# Fitting a nanobody to a Bacillaceae UPF0346 protein

A proline in a target loop lay at the centre of this binding site, with the nanobody's aromatic side chains gathered around its ring. The target was the UPF0346 protein GCM10007140_07770 from Bacillaceae, possibly a single domain of it. All structures and binding effects described here were computed, and none were measured.

Target sequence: MSKSFYHFMMKHRVPGSKKLLEQLANNMYDDHDFPKQSYDYDEVSRYLEMNGSYLLSMSLFDEAWTLYESE

Starting nanobody (VHH): QVQLQESGGGLVQPGGSLRLSCAASGFISGTRYDYWVRQAPEKGLEWVSTIRVDDGTTYYKESVKGRFTVSRDNAKNTLYLQMNSLKPEDAAQYYCATLIIYDDGTYDNYRGQGTQVTVSS

Predicted starting complex, target first:
């Protein structure tokens, strides 16, 4: 993986999209405290569990992480 | 570099109309989304509308659908927001913004200085 999870997701931003992955990317961009340099699933997962009120489900996060790993 | 300049804000009565303009300078290849956000006093930024530049696809916040129309004049590199049937809750500082996603997957986000829309009787 050549980029952190945050920077991978930033290319998926589409302001106003109704697609769940793109909405997650948009919400992550607005989350100023996101761990932007992390490559670690457990670190990001814990952060979102504690601070990610915008995340609809952990299943959505796992889907996004699977795409990140296939990069 | 991209520079954005908003204009067209002002004072209108409820039910009135305004057309906001956003002139962009600079040109960059890549996937480009132009959009409007707004901010009322002591509130966060609220997304309003987006247009994808390459195919003209538009997106609207539900509360503005049918009243606002986003458009672009590609020859003038200018983004517009036609606002009809204005309500007091639409009063805000309106900012135009651009998201550019480059071929290598990096991105830039630009935002103008804003233009004020005031709605009062």
């Amino acid at each position: 993986m050549s980029k952190s999870f945050y920077h991978f997701m930033m290319k998926h931003r589409v302001p106003g999209s109704k697609k769940l992955l793109e909405q997650l990317a948009n919400n992550m961009y607005d989350d100023h405290d996101f761990p932007k340099q992390s490559y670690d699933y457990d670190e990001v997962s814990r952060y979102l569990e504690m601070n990610g009120s915008y995340l609809l489900s952990m299943s959505l996060f796992d889907e996004a992480w699977t795409l990140y790993e296939s990069e | 570099q991209v520079q954005l300049q908003e204009s067209g804000g002002g004072l209108v009565q409820p039910g009135g109309s305004l057309r906001l303009s956003c002139a962009a300078s600079g040109f960059i290849s890549g996937t480009r989304y132009d959009y409007w956000v707004r901010q009322a006093p002591e509130k966060g930024l609220e997304w309003v509308s987006t247009i994808r530049v390459d195919d003209g696809t538009t997106y609207y916040k539900e509360s503005v659908k049918g009243r606002f129309t986003v458009s672009r004049d590609n020859a003038k590199n200018t983004l517009y927001l036609q606002m009809n049937s204005l309500k007091p809750e639409d009063a805000a500082q309106y900012y135009c913004a651009t998201l550019i996603i480059y071929d290598d997957g990096t991105y830039d986000n630009y935002r103008g200085q804003g233009t004020q829309v005031t709605v009062s009787s």

Residues are numbered sequentially along each chain, without an antibody scheme. At the start, target Pro15 touched binder Tyr33 and Tyr35 of CDR1, Trp47 of the framework, Thr50 of CDR2 and Leu99 of CDR3. CDR3 also reached the target's Arg13 and its helical residues Met10, Lys11 and Tyr29. Each design was made from, and compared with, the best one so far, called the template.

## The proline loop and neighbouring helices

The first design carried Thr50Tyr/Ile101Gln. Binder Thr50 had rested against target Pro15 and hydrogen-bonded to its backbone, while Ile101 in CDR3 had touched target Lys11. The pair was predicted to diminish binding. No reliable arrangement of the complex emerged, and neither mutation could be blamed separately.

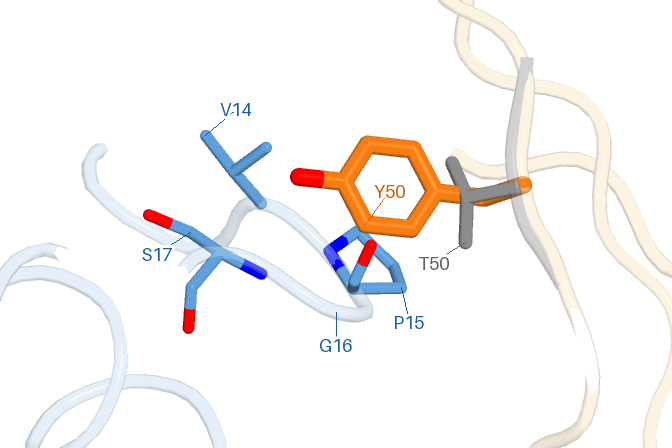
Thr50Tyr is overlaid on the template's pose, with the old side chain gray, the new one orange and target Val14 through Ser17 blue. In every panel, a dashed line is a polar contact in that particular model; only those that persist from model to model count as bonds in the text.

Tyr107Phe removed the hydroxyl from a CDR3 ring that lay against target Met10. The mutation was predicted to be harmless but no improvement, so it was not kept. Phenylalanine touched target Met10 and Tyr29, suggesting that the ring sufficed here. Elsewhere, binder Glu62 gained a salt bridge to target Lys18, and binder Tyr59 lost contact with target Gly16.

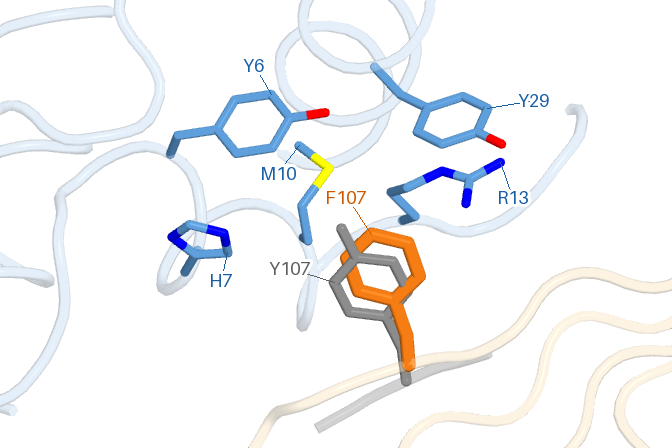
Tyr107Phe is shown with target Tyr6, His7, Met10, Arg13 and Tyr29.

In CDR1, Tyr33Leu replaced a ring that covered target Val14 and Pro15. This design was a poorer predicted binder and could not be placed with confidence. Leucine is hydrophobic too, so the site may have depended on tyrosine's flat shape or reach.

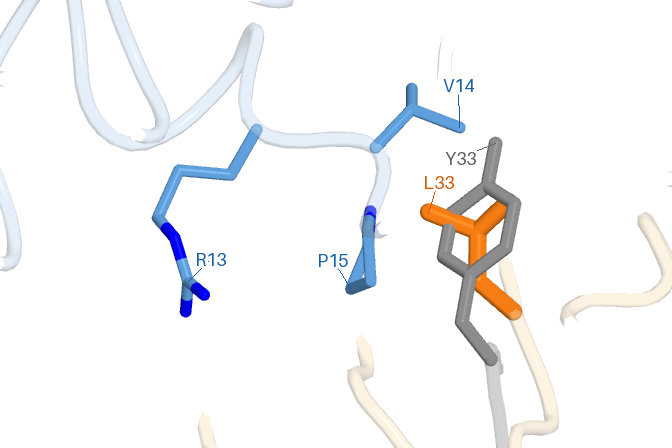
Tyr33Leu appears beside target Arg13, Val14 and Pro15.

Ile101Val trimmed a carbon from the binder side chain touching target Lys11. The trim was predicted to be harmful, and the binding geometry became uncertain. Valine may have given up nonpolar contact while offering nothing in exchange.

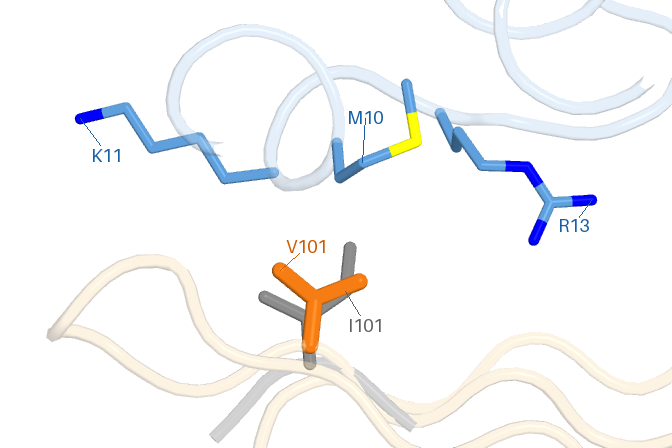
Ile101Val is shown near target Met10, Lys11 and Arg13.

Tyr59Leu/Gly105Tyr altered CDR2 and CDR3 together. Binder Tyr59 had lain along target Val14, Gly16 and Ser17, whereas Gly105 had only grazed target Lys3 and Lys11. The result was a better predicted binder and became the template. Leu59 merely brushed the target loop, but Tyr105 settled against target Lys3. Binder Asp104 gained a salt bridge to target Lys11 while approaching the like-charged target Glu71, and binder Thr50 stopped packing against the proline. The added CDR3 contacts may have outweighed the losses, although neither mutation was tested alone.

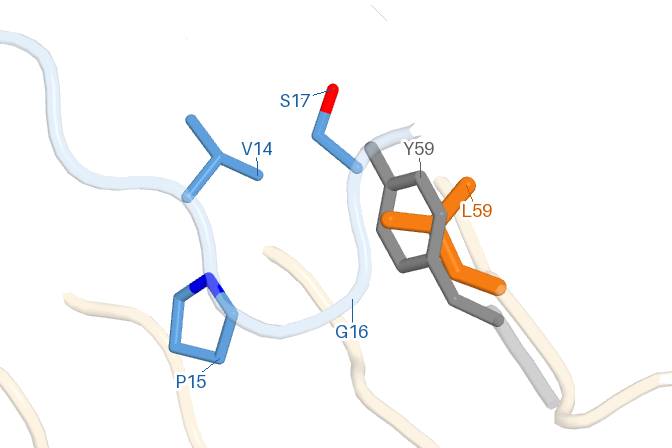
Tyr59Leu is shown along target Val14, Pro15, Gly16 and Ser17.

## CDR1 and CDR2 around target Pro15

Tyr33Lys put a flexible, charged chain in place of the binder ring over target Val14 and Pro15. It was predicted to diminish binding sharply, and no dependable pose was found. As with leucine, losing the ring probably mattered, and a charge beside nonpolar residues may have added to the cost.

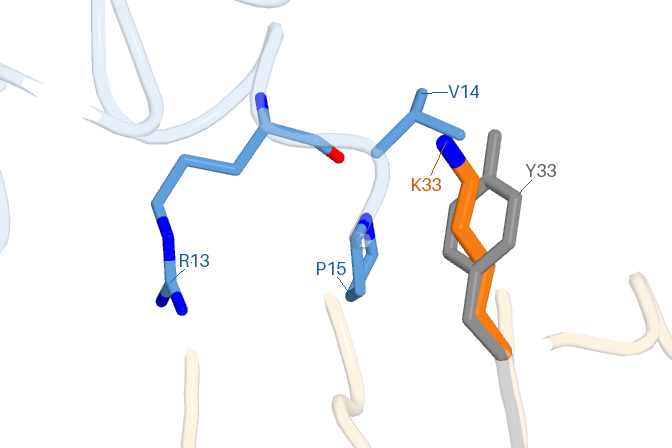
Tyr33Lys is overlaid on the template's pose near target Arg13, Val14 and Pro15.

Tyr33Thr/Leu59Ile exchanged that same ring for a small polar residue and reshaped the binder leucine that skimmed target Val14 through Ser17. The combination was predicted to be harmful. Its placement was unresolved, and although the result fitted a preference for Tyr33, the isoleucine could have contributed.

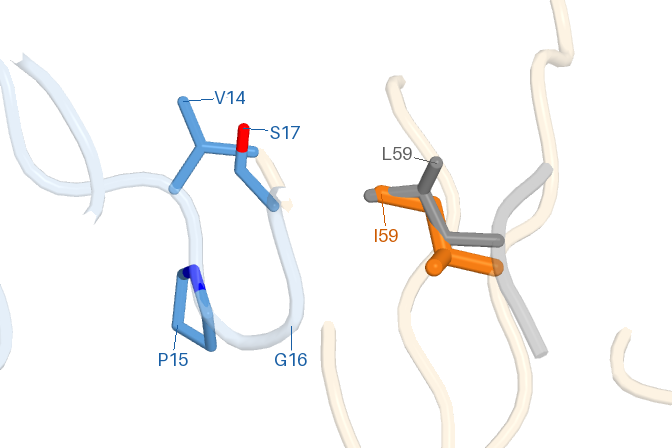
Leu59Ile appears beside target Val14, Pro15, Gly16 and Ser17.

The other CDR1 tyrosine against target Pro15 was changed by Tyr35Arg. This made a far poorer predicted binder, with no trustworthy model of its contacts. Arginine removed an aromatic surface and may also have been repelled by target Arg13.

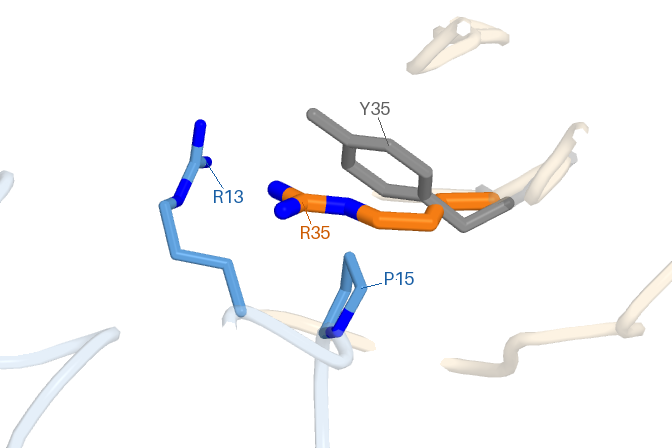
Tyr35Arg is overlaid on the template's pose beside target Arg13 and Pro15.

## The surface around target Arg13

Leu99Trp enlarged a CDR3 side chain that touched target Arg13 and Pro15. It was predicted to boost binding greatly, and this design became the template. Tryptophan kept those contacts, reached target Met10 and Tyr29, and hydrogen-bonded to the backbone of Arg13. Binder Tyr107 also gained contact with target His7. The broad indole probably bridged the target's loop and helices, with its NH supplying a polar anchor that leucine lacked.

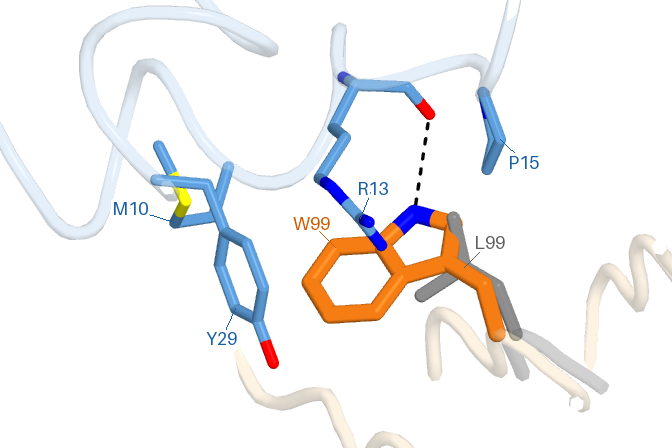
Leu99Trp is shown among target Met10, Arg13, Pro15 and Tyr29.

Tyr35Val/Trp99Tyr shrank both that bridging tryptophan and binder Tyr35, which now hydrogen-bonded to target Arg13 as well as touching Pro15. Together they were predicted to be very harmful. Val35 still touched the proline but made no hydrogen bond. Tyr99 contacted target Arg13 and Pro15 and bonded to the backbone of Met10, yet lacked tryptophan's packing against Met10 and Tyr29. Binder Asn109 gained a hydrogen bond to target Tyr29, apparently too little to offset losses at either or both positions.

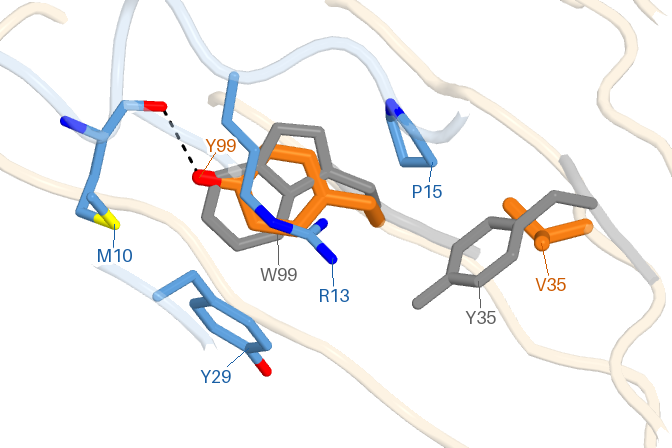
Tyr35Val/Trp99Tyr appears with target Met10, Arg13, Pro15 and Tyr29.

Trp99Gln/Tyr107Leu replaced the indole spanning the target's loop and helices, along with a binder tyrosine that touched target Met10 and hydrogen-bonded to His7. The design was a much poorer predicted binder and had no convincing pose. Loss of aromatic surface was a plausible cause, though each mutation's share was unknown.

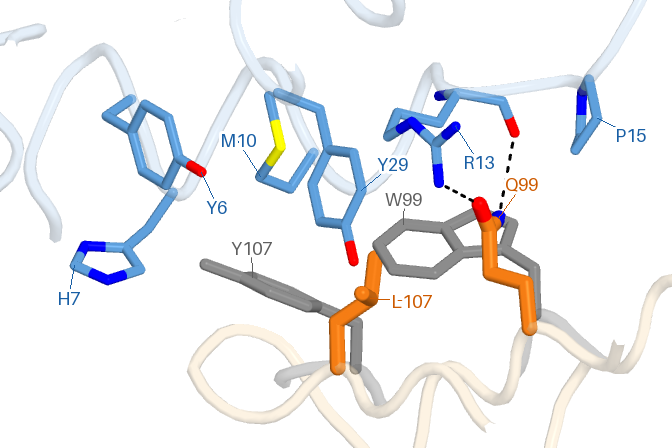
Trp99Gln/Tyr107Leu is shown with target Tyr6, His7, Met10, Arg13, Pro15 and Tyr29.

Tyr35Met changed only the CDR1 partner of target Arg13 and Pro15. It was predicted to diminish binding severely. Methionine still touched the proline, and binder Asn109 gained a hydrogen bond to target Tyr29, but position 35 no longer bonded to Arg13. Nonpolar contact alone thus seemed insufficient, pointing to tyrosine's ring, its hydroxyl or both.

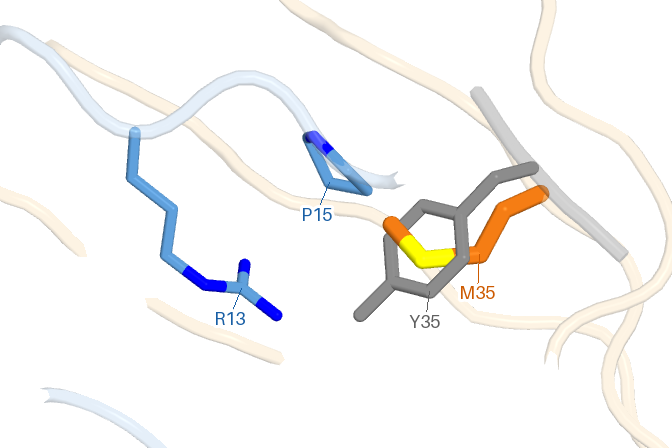
Tyr35Met is shown beside target Arg13 and Pro15.

In Thr50Trp/Trp99Met, a bulky ring replaced the threonine bonded to target Pro15's backbone, and a flexible chain replaced the indole against target Met10, Arg13, Pro15 and Tyr29. A far poorer predicted binder resulted, without a reliable docking arrangement. Crowding at position 50, possible with the earlier tyrosine too, or lost coverage at 99 could have been responsible.

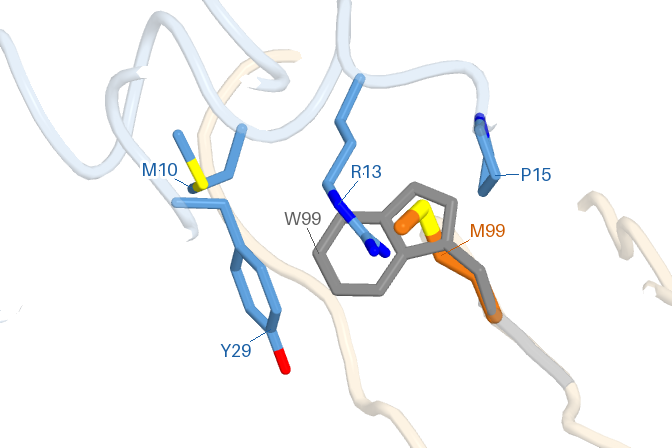
Trp99Met is overlaid on the template's pose among target Met10, Arg13, Pro15 and Tyr29.

Asn109Asp introduced a negative charge at a CDR3 position resting on target Tyr29. It was predicted to be neutral, and the template stayed as it was. Aspartate kept the contact, hydrogen-bonded to Tyr29 and formed a salt bridge with target Arg13. The cost of stripping water from the charged groups may have cancelled these gains.

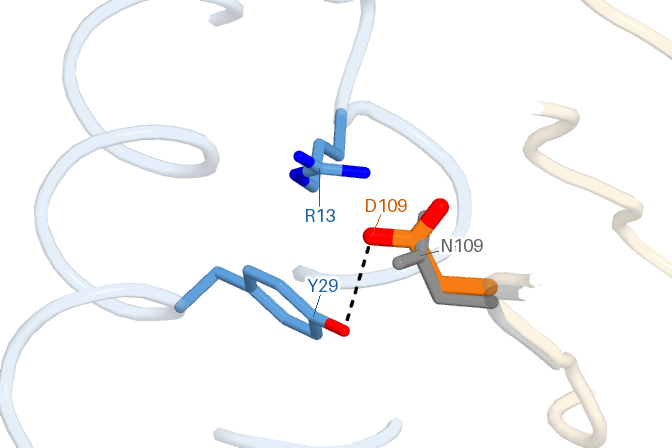
Asn109Asp appears with target Arg13 and Tyr29.

## CDR3 and the target's N-terminal region

Thr106Ser removed a methyl group from a binder residue with no lasting target contact. The mutation was predicted to leave binding about the same and was not carried forward. Serine found no steady partner either, which probably explained the indifference.

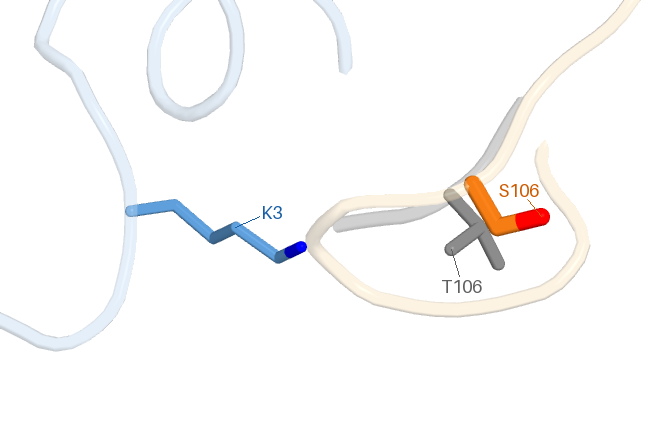
Thr106Ser is shown with target Lys3.

Trp99Asp placed a short acid where the binder's indole had met target Met10, Arg13, Pro15 and Tyr29. This was predicted to be highly harmful, and the complex could not be modelled with confidence. Any attraction to Arg13 apparently failed to replace the ring's surface and hydrogen-bond donor.

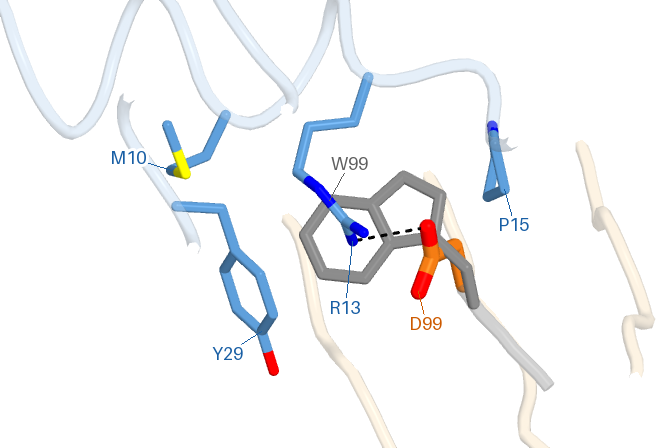
Trp99Asp appears among target Met10, Arg13, Pro15 and Tyr29.

Thr106Met put a longer side chain at the CDR3 position that lacked a steady partner. The design was a comparable predicted binder and was not adopted. Methionine also made no persistent contact, although binder Tyr105 gained a hydrogen bond to target Glu71. Position 106 seemed to contribute little directly.

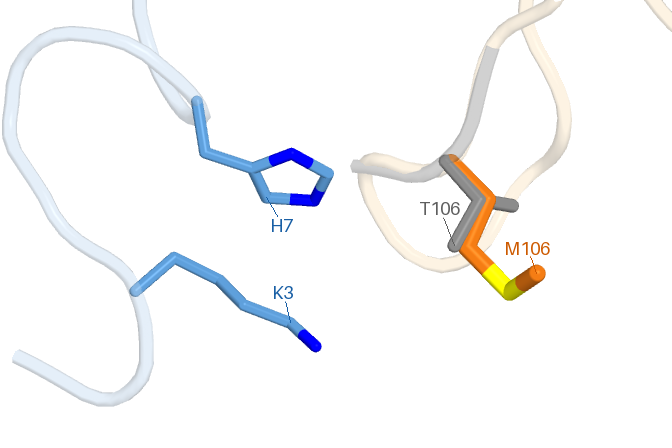
Thr106Met is shown with target Lys3 and His7.

Ile101Thr made the binder residue against target Lys11 smaller and more polar. It was predicted to be helpful and joined the template. Threonine still touched Lys11, which now also formed a hydrogen bond with binder Tyr102's backbone and a salt bridge with binder Asp103. Target His7 gained contact with binder Tyr105 but lost its hydrogen bond to binder Tyr107. Since the similarly sized valine had fared worse, threonine's polarity may have helped CDR3 settle around the lysine.

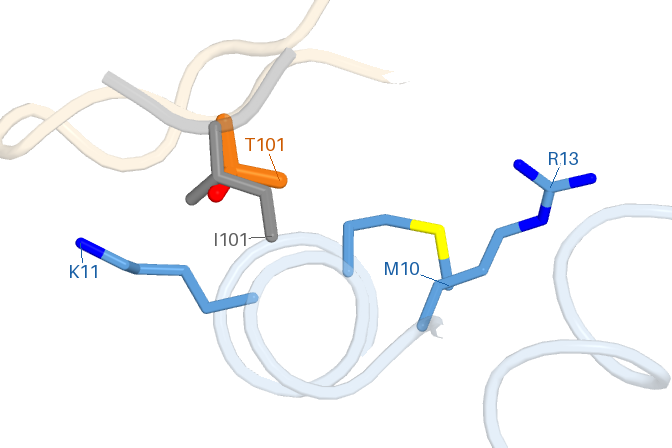
Ile101Thr appears beside target Met10, Lys11 and Arg13.

Tyr102Phe removed the hydroxyl from the binder residue whose backbone bonded to target Lys11. The mutation was predicted to diminish binding and was dropped. Phe102 had no stable target contact. Because phenylalanine has the same backbone, the contacts did not explain why that bond disappeared.

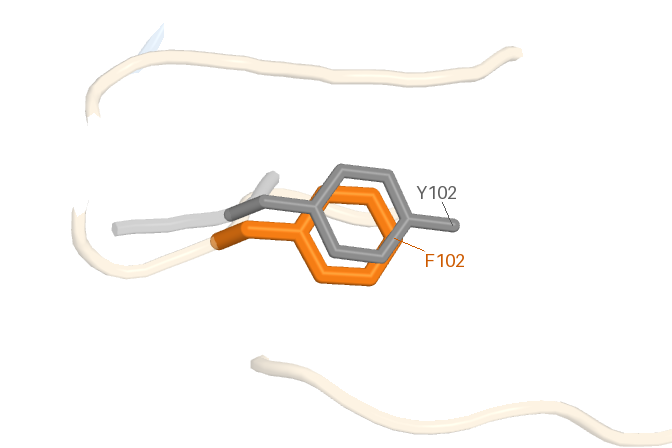
Tyr102Phe is shown with no target residue close enough to be drawn.

## The interface as a whole

The best design carried Tyr59Leu/Leu99Trp/Ile101Thr/Gly105Tyr. It was a far better predicted binder than the starting nanobody, and its interface was modelled with confidence.

Final nanobody: QVQLQESGGGLVQPGGSLRLSCAASGFISGTRYDYWVRQAPEKGLEWVSTIRVDDGTTLYKESVKGRFTVSRDNAKNTLYLQMNSLKPEDAAQYYCATWITYDDYTYDNYRGQGTQVTVSS

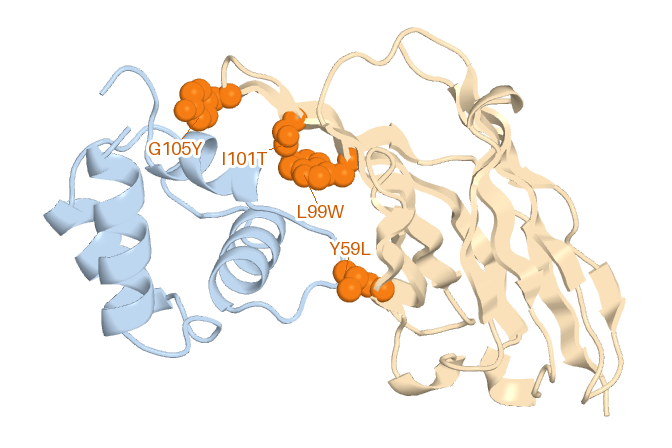
The final complex shows the target in pale blue and the binder in pale orange, with side chains that differ from the start as orange spheres.

The predictions favored an aromatic enclosure for target Pro15, with tyrosines at binder positions 33 and 35 and a tryptophan at 99 that also reached target Met10, Arg13 and Tyr29. Binder Trp47, never varied, lay against the same loop, and Thr50 bonded to its backbone. At target Lys11 they favored a small polar threonine at binder position 101, accompanied by Tyr102 and the acidic Asp103. Binder rings at 105 and 107 covered the target's N-terminal helix, although Tyr105 was introduced only together with Leu59.

Serine or methionine at binder position 106, phenylalanine at 107 and aspartate at 109 were tolerated without predicted gain. The predictions argued against nonaromatic residues at 33 or 35, smaller replacements for Trp99, valine at 101 and phenylalanine at 102. Bulky rings at 50 also looked best avoided, though that evidence came only from paired mutations.